The target is an Asp23/Gls24 family envelope stress response protein from the Terrabacteria group, and the binder is a chain of 72 residues.

Target sequence: MGEEILLEGLGVAPSVLETIATLAAEGVEGVAAVSSRPVAGLVGKQSSRGVSVEVGDGGALSVAVHVTVLYGKPLRQVAEDVKAAIADAMRAQTGHEVGAVDVFIDGIVFPEQ

Starting binder sequence: GSRFEVNISDKDFKKLAKELKKEGIKLKIVGDNIEIEDKNGKKYTAPKDAENTIESILDAILFFDPDFIEIQ

In silico complex, binder last:
């Protein structure tokens, strides 16, 4: 276990927030996994290539999450469910509101032939 | 607010096109555009690099009203 630098204003290690978001996203029907690939065009913490969490003005969280999804599931619905699951988990486990969730679908798991 | 983006590889795009063909939907890249032919033979064209083009195609074809394909 390495020591984690606390996010300014939260008193919570960044890895804890990233774990909360990852588990929430992976619990959504239609999500195969949170990706560990590099985040294209996203600036911030690069140690957790599939999830980043930032604190905005007023303490609201901004989350970016990269997922691989199952083919055949409504992609917009999956993304909305991920947003809701992350927001709910952050409120329940940290007490912080989520102001934004950006969902990136970086891959699709296709049916075996 | 929040945004939603689809960033799939060329390999995944080819697999997607193959699966859509099983549903009677043709999807191909022509130059800088994506061409789509739905189950009824109706054709649509969208810029390949337009924001959310792949997302709009997937939502419209698989699970939503084809009218979403008009979004550029």
């Amino acid at each position: 276990m390495g020591e984690e630098i606390l996010l300014e204003g939260l008193g919570v290690a960044p890895s804890v927030l990233e774990t909360i978001a990852t588990l929430a996203a992976e619990g959504v029907e239609g999500v195969a996994a949170v990706s560990s690939r590099p985040v294209a065009g996203l600036v911030g913490k690069q140690s957790s290539r599939g999830v980043s969490v930032e604190v905005g003005d007023g303490g609201a969280l901004s989350v970016a999450v990269h997922v691989t999804v199952l083919y055949g599931k409504p992609l917009r619905q999956v993304a909305e469910d991920v947003k809701a699951a992350i927001a709910d988990a952050m409120r329940a486990q940290t007490g912080h509101e989520v102001g934004a969730v950006d969902v990136f679908i970086d891959g699709i798991v296709f049916p075996e032939q | 607010g929040s945004r939603f983006e689809v960033n799939i590889s060329d390999k995944d795009f080819k697999k997607l096109a193959k699966e859509l063909k099983k549903e009677g939907i043709k999807l191909k890249i022509v130059g800088d555009n994506i061409e789509i032919e739905d189950k009824n033979g109706k054709k649509y064209t969208a810029p390949k690099d337009a924001e959310n083009t792949i997302e709009s195609i997937l939502d419209a074809i698989l699970f939503f009203d084809p009218d979403f394909i008009e979004i550029q």

Every structure and every ranking below is computed, resting on how a structure prediction model scores the interface; nothing has been measured, and whether any of these designs binds is unknown.

What happens when two helix 2 residues become aromatic, in the variant E55W/L62Y? In the starting design, the binder's E55 forms a salt bridge with the target's R76, while L62 makes only slight contact with the target's Y71. The variant ranks level with the start, which stays the current lead. W55 now lies against the target's L75 and I108, and Y62 is no more engaged than L62 was. Perhaps the new nonpolar contact roughly pays for the lost charge pair.

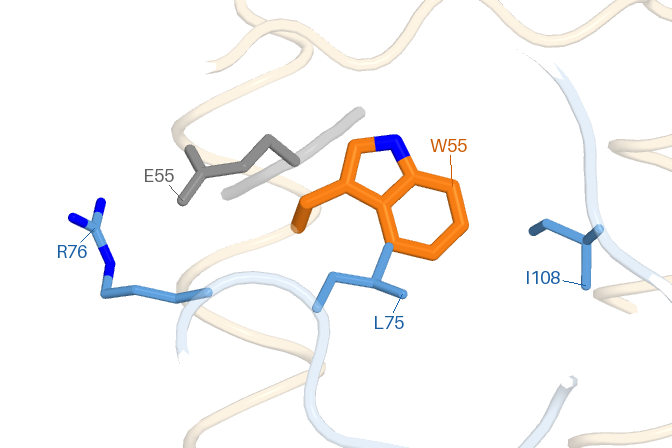
E55W with the target's L75, R76 and I108; the old side chain is gray, the new one orange and the target's residues blue. Each close-up shows one of several predicted models, with close polar atoms joined by dashes; the text goes by what most predictions agree on, which may be fewer bonds.

Can helix 1 give up its charges where it meets the target's F110? The variant D12N/K15F tests this at two binder residues that both rest against that ring. It ranks lower, and the current lead stands. The model finds no reliable placement for the altered binder, so the new contacts can't be read, and neither substitution can be singled out. An exposed phenylalanine may simply be a poor trade for a charged lysine here.

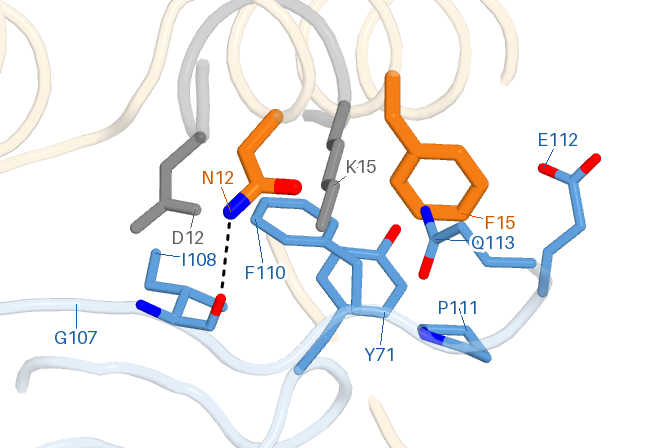
D12N/K15F with the target's Y71, G107, I108, F110, P111, E112 and Q113.

How much do a strand phenylalanine and a helix 2 aspartate matter? The variant is F4I/D59V. The binder's F4, on strand 1, covers the target's L75, R76, A79 and I105; D59 forms a salt bridge with the target's R76. The variant ranks level, so nothing is carried forward. I4 keeps only A79, V59 just grazes L75, and E55 also loses its salt bridge with R76, though the binder's L62 now reaches L75. The contacts alone don't explain why so much loss costs so little.

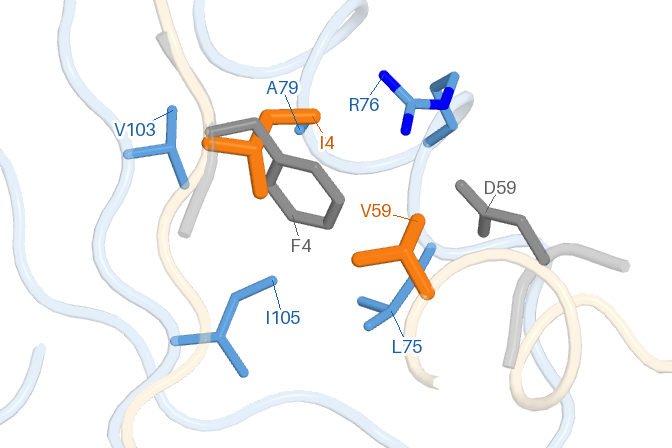
F4I/D59V with the target's L75, R76, A79, V103 and I105.

Would glutamines serve on helix 2? In E55Q/L58Q, one replaces the glutamate that pairs with the target's R76, and the other replaces a leucine packed against the target's L75. This variant too ranks level, and the current lead is unchanged. Q55 touches L75 and R76, and its side chain hydrogen-bonds to the backbone of R76; Q58 stays on L75 and hydrogen-bonds to the backbone of K73. A polar, uncharged amide can plausibly replace a charge pair with hydrogen bonds, which would fit an even result.

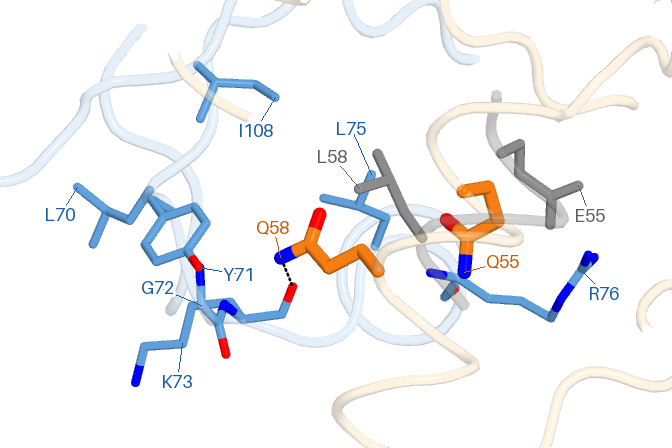
E55Q/L58Q with the target's L70, Y71, G72, K73, L75, R76 and I108.

What if helix 1 keeps its positive charge but helix 2 loses a negative one? The variant is K15R/E55M. K15 lies against the target's F110, and E55 holds its salt bridge with R76. The variant ranks higher, and both substitutions enter the current lead. R15 still covers F110, while M55 sits on the target's L75. The binder's D59 shifts from R76 to P74 and L75, and L58 leaves L75. Methionine's nonpolar side chain probably suits L75, but the two changes arrive together, so the gain can't be assigned to either.

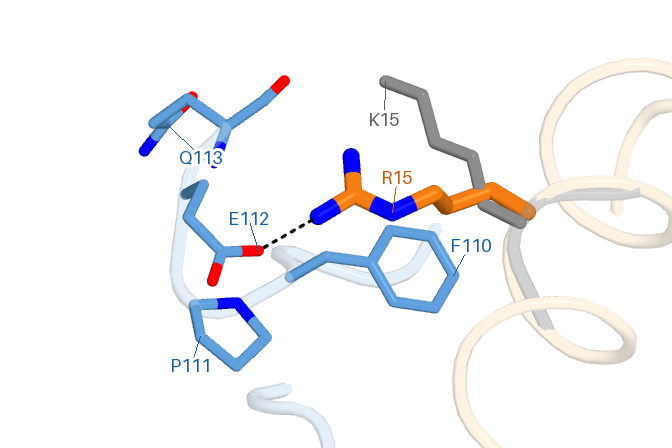
K15R with the target's F110, P111, E112 and Q113.

Can a new negative charge on helix 2 find a partner? The variant N52T/S56D/F68W places one at position 56, where the serine only brushes the target's R76. N52 and F68 have no steady contact with the target. The variant ranks far higher, and all three substitutions are carried forward. D56 forms a salt bridge with R76, T52 makes slight contact with the same residue, and W68 still touches nothing on the target. Opposite charges meeting at R76 are the likeliest reason, though no variant tests D56 alone.

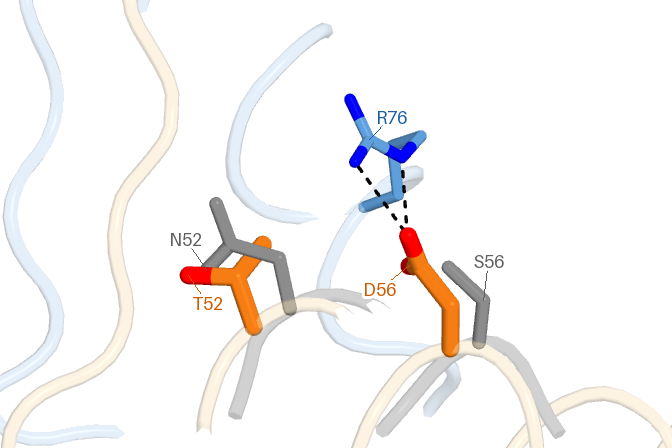
N52T/S56D with the target's R76.

Is there room for slightly larger side chains on both helices? The variant L16Y/D59E enlarges two contact residues. The binder's L16 packs against the target's Y71 and F110; D59 touches P74, and its side chain hydrogen-bonds to the backbone of L75. The variant ranks far lower and is set aside. The model no longer places the binder reliably, so there are no new contacts to compare. The added bulk may not fit, but which position suffers is unclear.

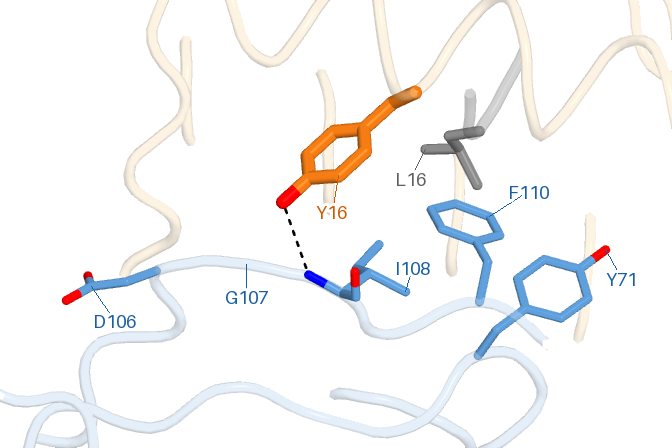
L16Y with the target's Y71, D106, G107, I108 and F110.

Does the kind of positive charge matter at the start of strand 1? In R3K/D59S, lysine replaces an arginine that lies on the target's D102 and F104 and whose backbone bonds to D102 and V103. Serine replaces the D59 just described. The variant ranks far lower, and the current lead holds. K3 keeps its backbone bonds and its contact with D102 but leaves F104, and S59 barely meets L75. Serine's smaller side chain probably gives up useful contact, though the arginine's loss may contribute as well.

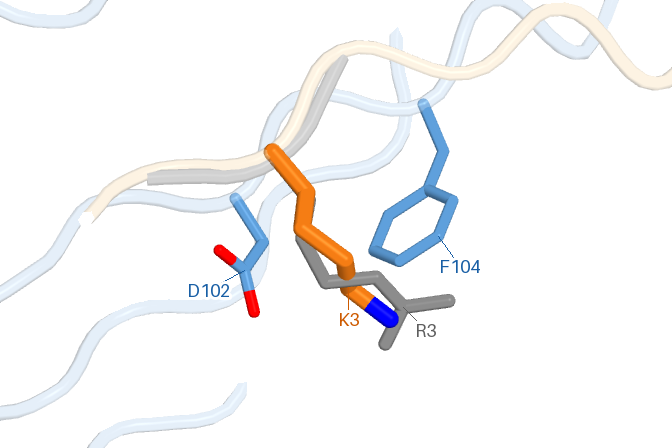
R3K with the target's D102 and F104.

Can three polar positions be changed at once? The variant is S2A/N7D/R15K. The binder's S2, in the loop before strand 1, touches the target's K83 and V101, and its side chain hydrogen-bonds to V101's backbone. N7 pairs through its backbone with I105, and R15 covers F110 while its side chain hydrogen-bonds to the backbone of P111. The variant ranks far lower, so none of it is kept. A2 touches only K83, D7 keeps its strand pairing, and K15 keeps F110 but not the bond to P111. Alanine has no hydroxyl to hydrogen-bond with, which may be part of the cost; the three changes can't be separated.

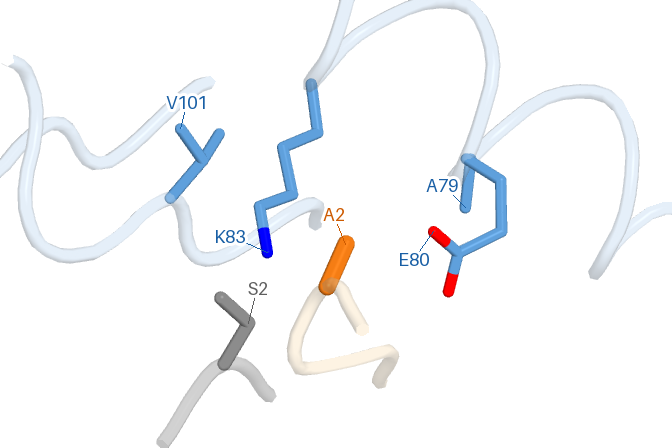
S2A with the target's A79, E80, K83 and V101, the old binder laid onto the new pose.

What do a proline in the first loop and a valine on helix 1 do? The variant S2P/E19V alters the same S2 and also E19, which lies along the target's Y71 and F110. It ranks lower, and the current lead stays. P2 only skims D102, and V19 keeps F110 but drops Y71. The binder's M55 and D59 pick up contacts with Y71, yet I8 leaves D106 and L16 leaves Y71. Like alanine, proline can't supply the serine's side-chain hydrogen bond, which may explain part of the drop.

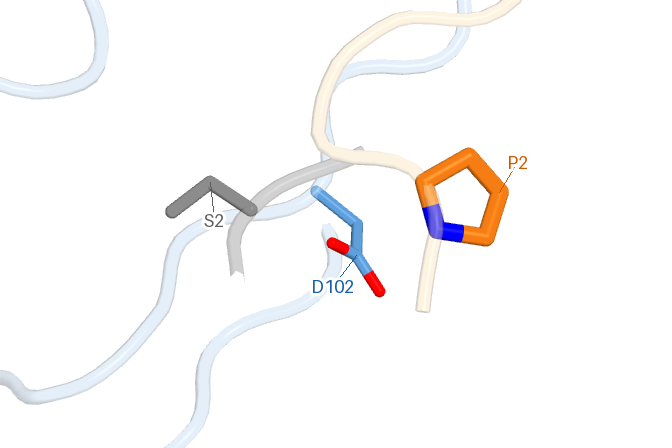
S2P with the target's D102, the old binder laid onto the new pose.

Does the very first residue have anything to offer? In G1S/N7K, the binder's G1 merely grazes the target's A100 and D102, while N7 pairs with I105 through its backbone. The variant ranks higher, and both substitutions join the current lead. The side chain of S1 now hydrogen-bonds to the backbone of the target's G99, and K7 keeps the same backbone pairing. Glycine has no side chain to make such a bond, so S1 is a plausible source of the gain, though K7 came with it.

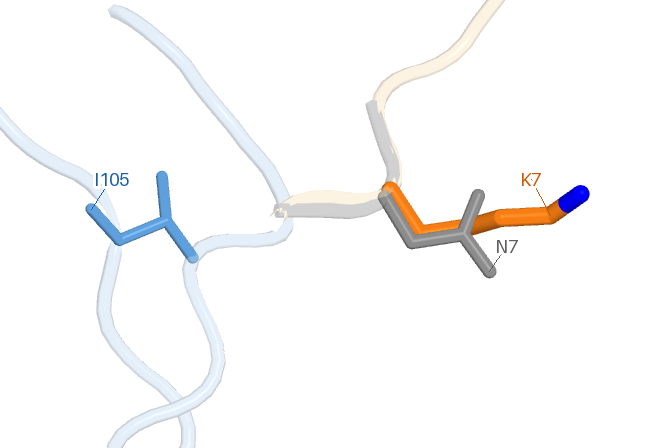
N7K with the target's I105.

Can the greasy and charged residues of strand 1 trade character? The variant F4S/E5W puts a small polar residue where F4 covers the target's L75, R76, A79 and I105, and a large aromatic one where E5 touches F104 and pairs with V103 and I105 through its backbone. It ranks far lower, and the current lead is kept. S4 is left with a single hydrogen bond to K83, whereas W5 keeps the strand pairing and adds D102. Serine is probably too small and polar for the mostly nonpolar patch that F4 filled.

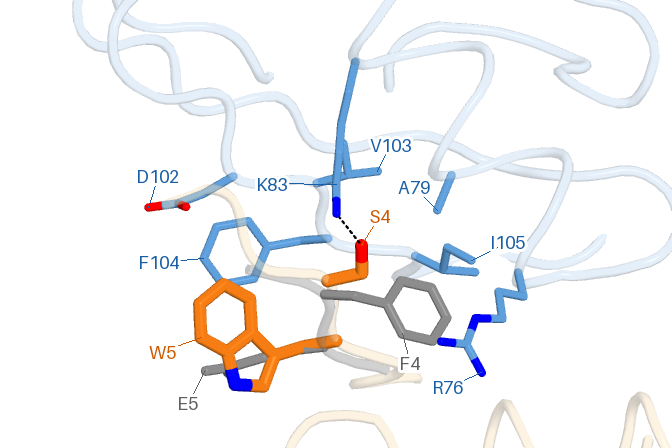
F4S/E5W with the target's R76, A79, K83, D102, V103, F104 and I105.

Does helix 1 gain from an aromatic residue beside the target's Y71? The variant K7R/E19Y/L20I puts tyrosine at the E19 position, changes L20, which only brushes Y71, and swaps one positive charge for another at K7. It ranks level, and the current lead doesn't change. Y19 holds Y71 and F110 and adds P111, I20 loses its touch, and R7 keeps the strand pairing. Meanwhile the binder's I8 releases D106 and I108. The aromatic ring's extra contact may be offset by those losses.

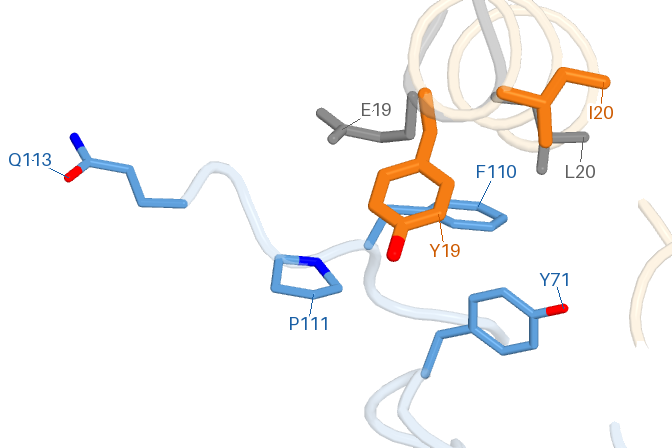
E19Y/L20I with the target's Y71, F110, P111 and Q113.

How does the end of strand 1 respond to a proline and a buried charge? In E5P/I8E, proline replaces the E5 that pairs with the target's V103 and I105, and glutamate replaces an isoleucine resting on D106, G107 and I108. The variant ranks far lower, and the current lead remains. No dependable pose emerges, so its contacts are unknown. Proline's backbone lacks the hydrogen that strand pairing uses, and I8E sets a negative charge near D106; either could contribute.

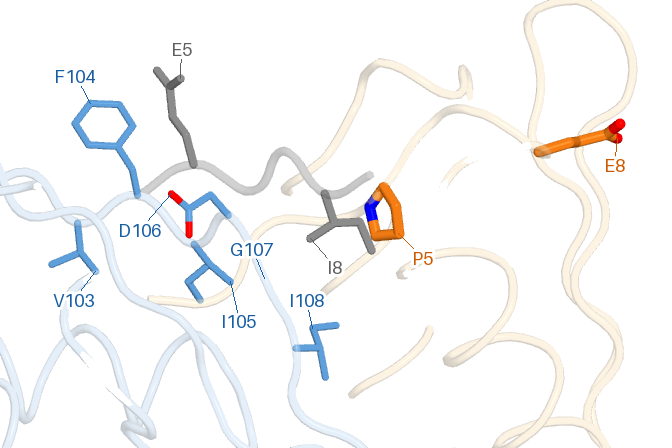
E5P/I8E with the target's V103, F104, I105, D106, G107 and I108, the variant laid onto the earlier design's pose.

What if position 19 keeps its size but sheds its charge? The variant E19Q/E51H does this where E19 touches the target's Y71 and F110; E51, on helix 2, has no steady contact. The variant ranks higher, and both substitutions are carried forward. Q19 keeps Y71 and F110 and reaches P111, and the binder's E23 now packs against Y71, although R15 loses its bond to P111's backbone. H51 still touches nothing. A neutral side chain may sit more easily among these largely nonpolar residues, but E51H can't be ruled out as a contributor.

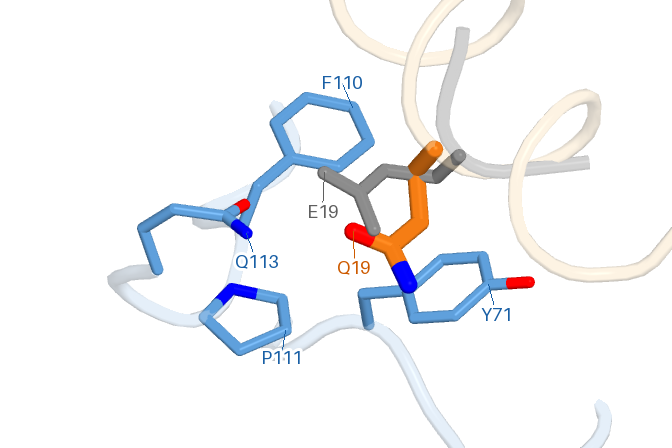
E19Q with the target's Y71, F110, P111 and Q113.

Can position 7 turn from positive to negative? The variant K7E/R15K reverses the charge there and returns lysine to position 15. K7 pairs with the target's I105 through its backbone, and R15 lies on F110. The variant ranks level, so the current lead stays as it is. E7 keeps the pairing and K15 keeps F110, although I8 loses D106 and I108. Since only the backbone of position 7 makes contact, its side chain's charge may matter little.

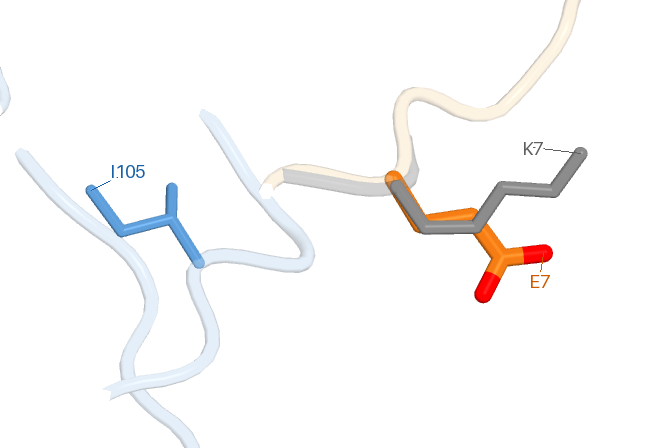
K7E with the target's I105.

How finely tuned is the cluster around the target's Y71? The variant Q19K/E23D/D59S changes Q19, which spans Y71, F110 and P111; E23, which packs on Y71 and hydrogen-bonds to it; and D59, which touches P74 and whose side chain bonds to L75's backbone. It ranks far lower, and the current lead survives. K19 keeps only Y71, D23 barely reaches it, and S59 keeps P74 but loses the bond. Aspartate's shorter side chain may explain E23's lost contact, but the three effects are tangled together.

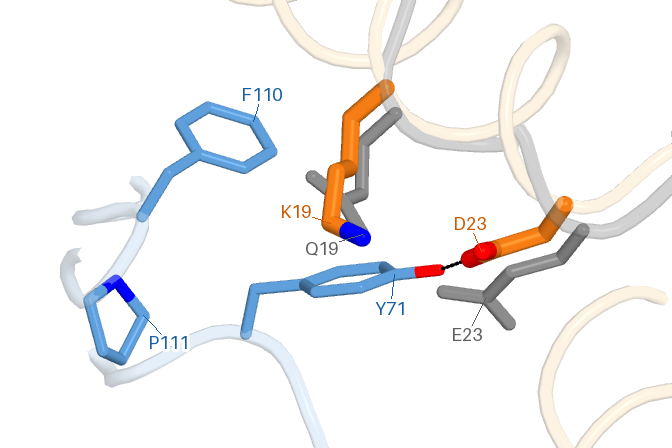
Q19K/E23D with the target's Y71, F110 and P111.

Would helix 2 prefer a greasy residue at position 59? The variant K22A/D59L tries leucine there and also trims K22, which hydrogen-bonds to the target's Q113. It ranks far lower, and the current lead is retained. L59 packs on L75 but leaves P74, A22 touches nothing steadily, and D12 loses its side-chain bond to I108's backbone. Neither leucine nor alanine has a polar side chain to restore the lost hydrogen bonds, a likely but unseparated cause.

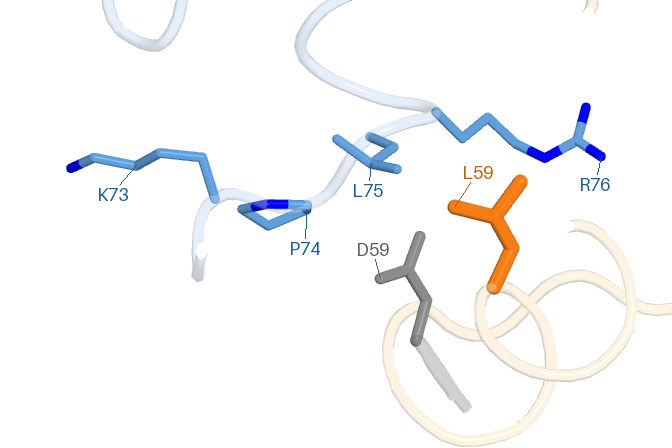
D59L with the target's K73, P74, L75 and R76.

The best design overall is therefore the current lead after E19Q/E51H. It ranks far higher than the start and carries G1S, N7K, K15R, E19Q, E51H, N52T, E55M, S56D and F68W.

Final binder sequence: SSRFEVKISDKDFKRLAKQLKKEGIKLKIVGDNIEIEDKNGKKYTAPKDAHTTIMDILDAILFFDPDWIEIQ

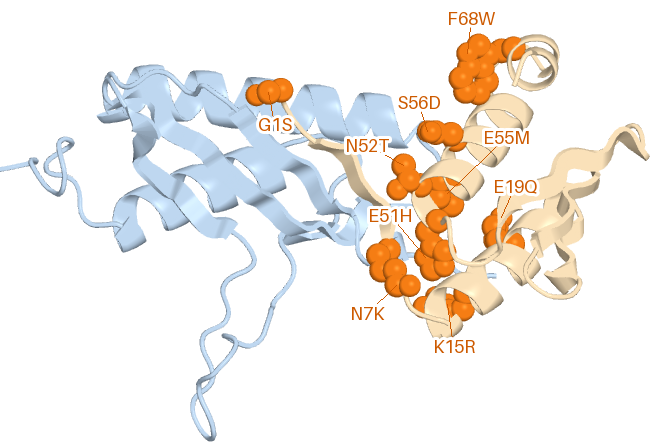
The whole final complex, target pale blue and binder pale orange, with the side chains that differ from the start as orange spheres.

What does this target want from a binder? The predictions favor a first strand that pairs with the target's 101–105 stretch. There, S2 keeps its small hydroxyl, R3 covers D102 and F104, and position 4 stays nonpolar: isoleucine is tolerated in one pairing, while serine appears in a much poorer variant. E5 and I8 are best left alone, with proline and a misplaced charge the things to avoid. Position 7 mainly needs its backbone, since lysine, arginine and glutamate all appear in variants that hold level or better.

On helix 1, the predictions favor L16 and a neutral, polar Q19 against Y71 and F110, with a positive charge at position 15, where arginine and lysine can both serve. E23 and K22 look worth keeping for their bonds to Y71 and Q113. On helix 2, they favor a negative charge at position 56 facing R76, and a nonpolar M55 on L75, though glutamine and tryptophan also hold level there. D59 deserves the most caution: once the lead has improved, every variant that replaces it ranks far lower, always alongside other changes. Nearly all these lessons come from substitutions made together, so each is a lead to test singly, not a settled rule.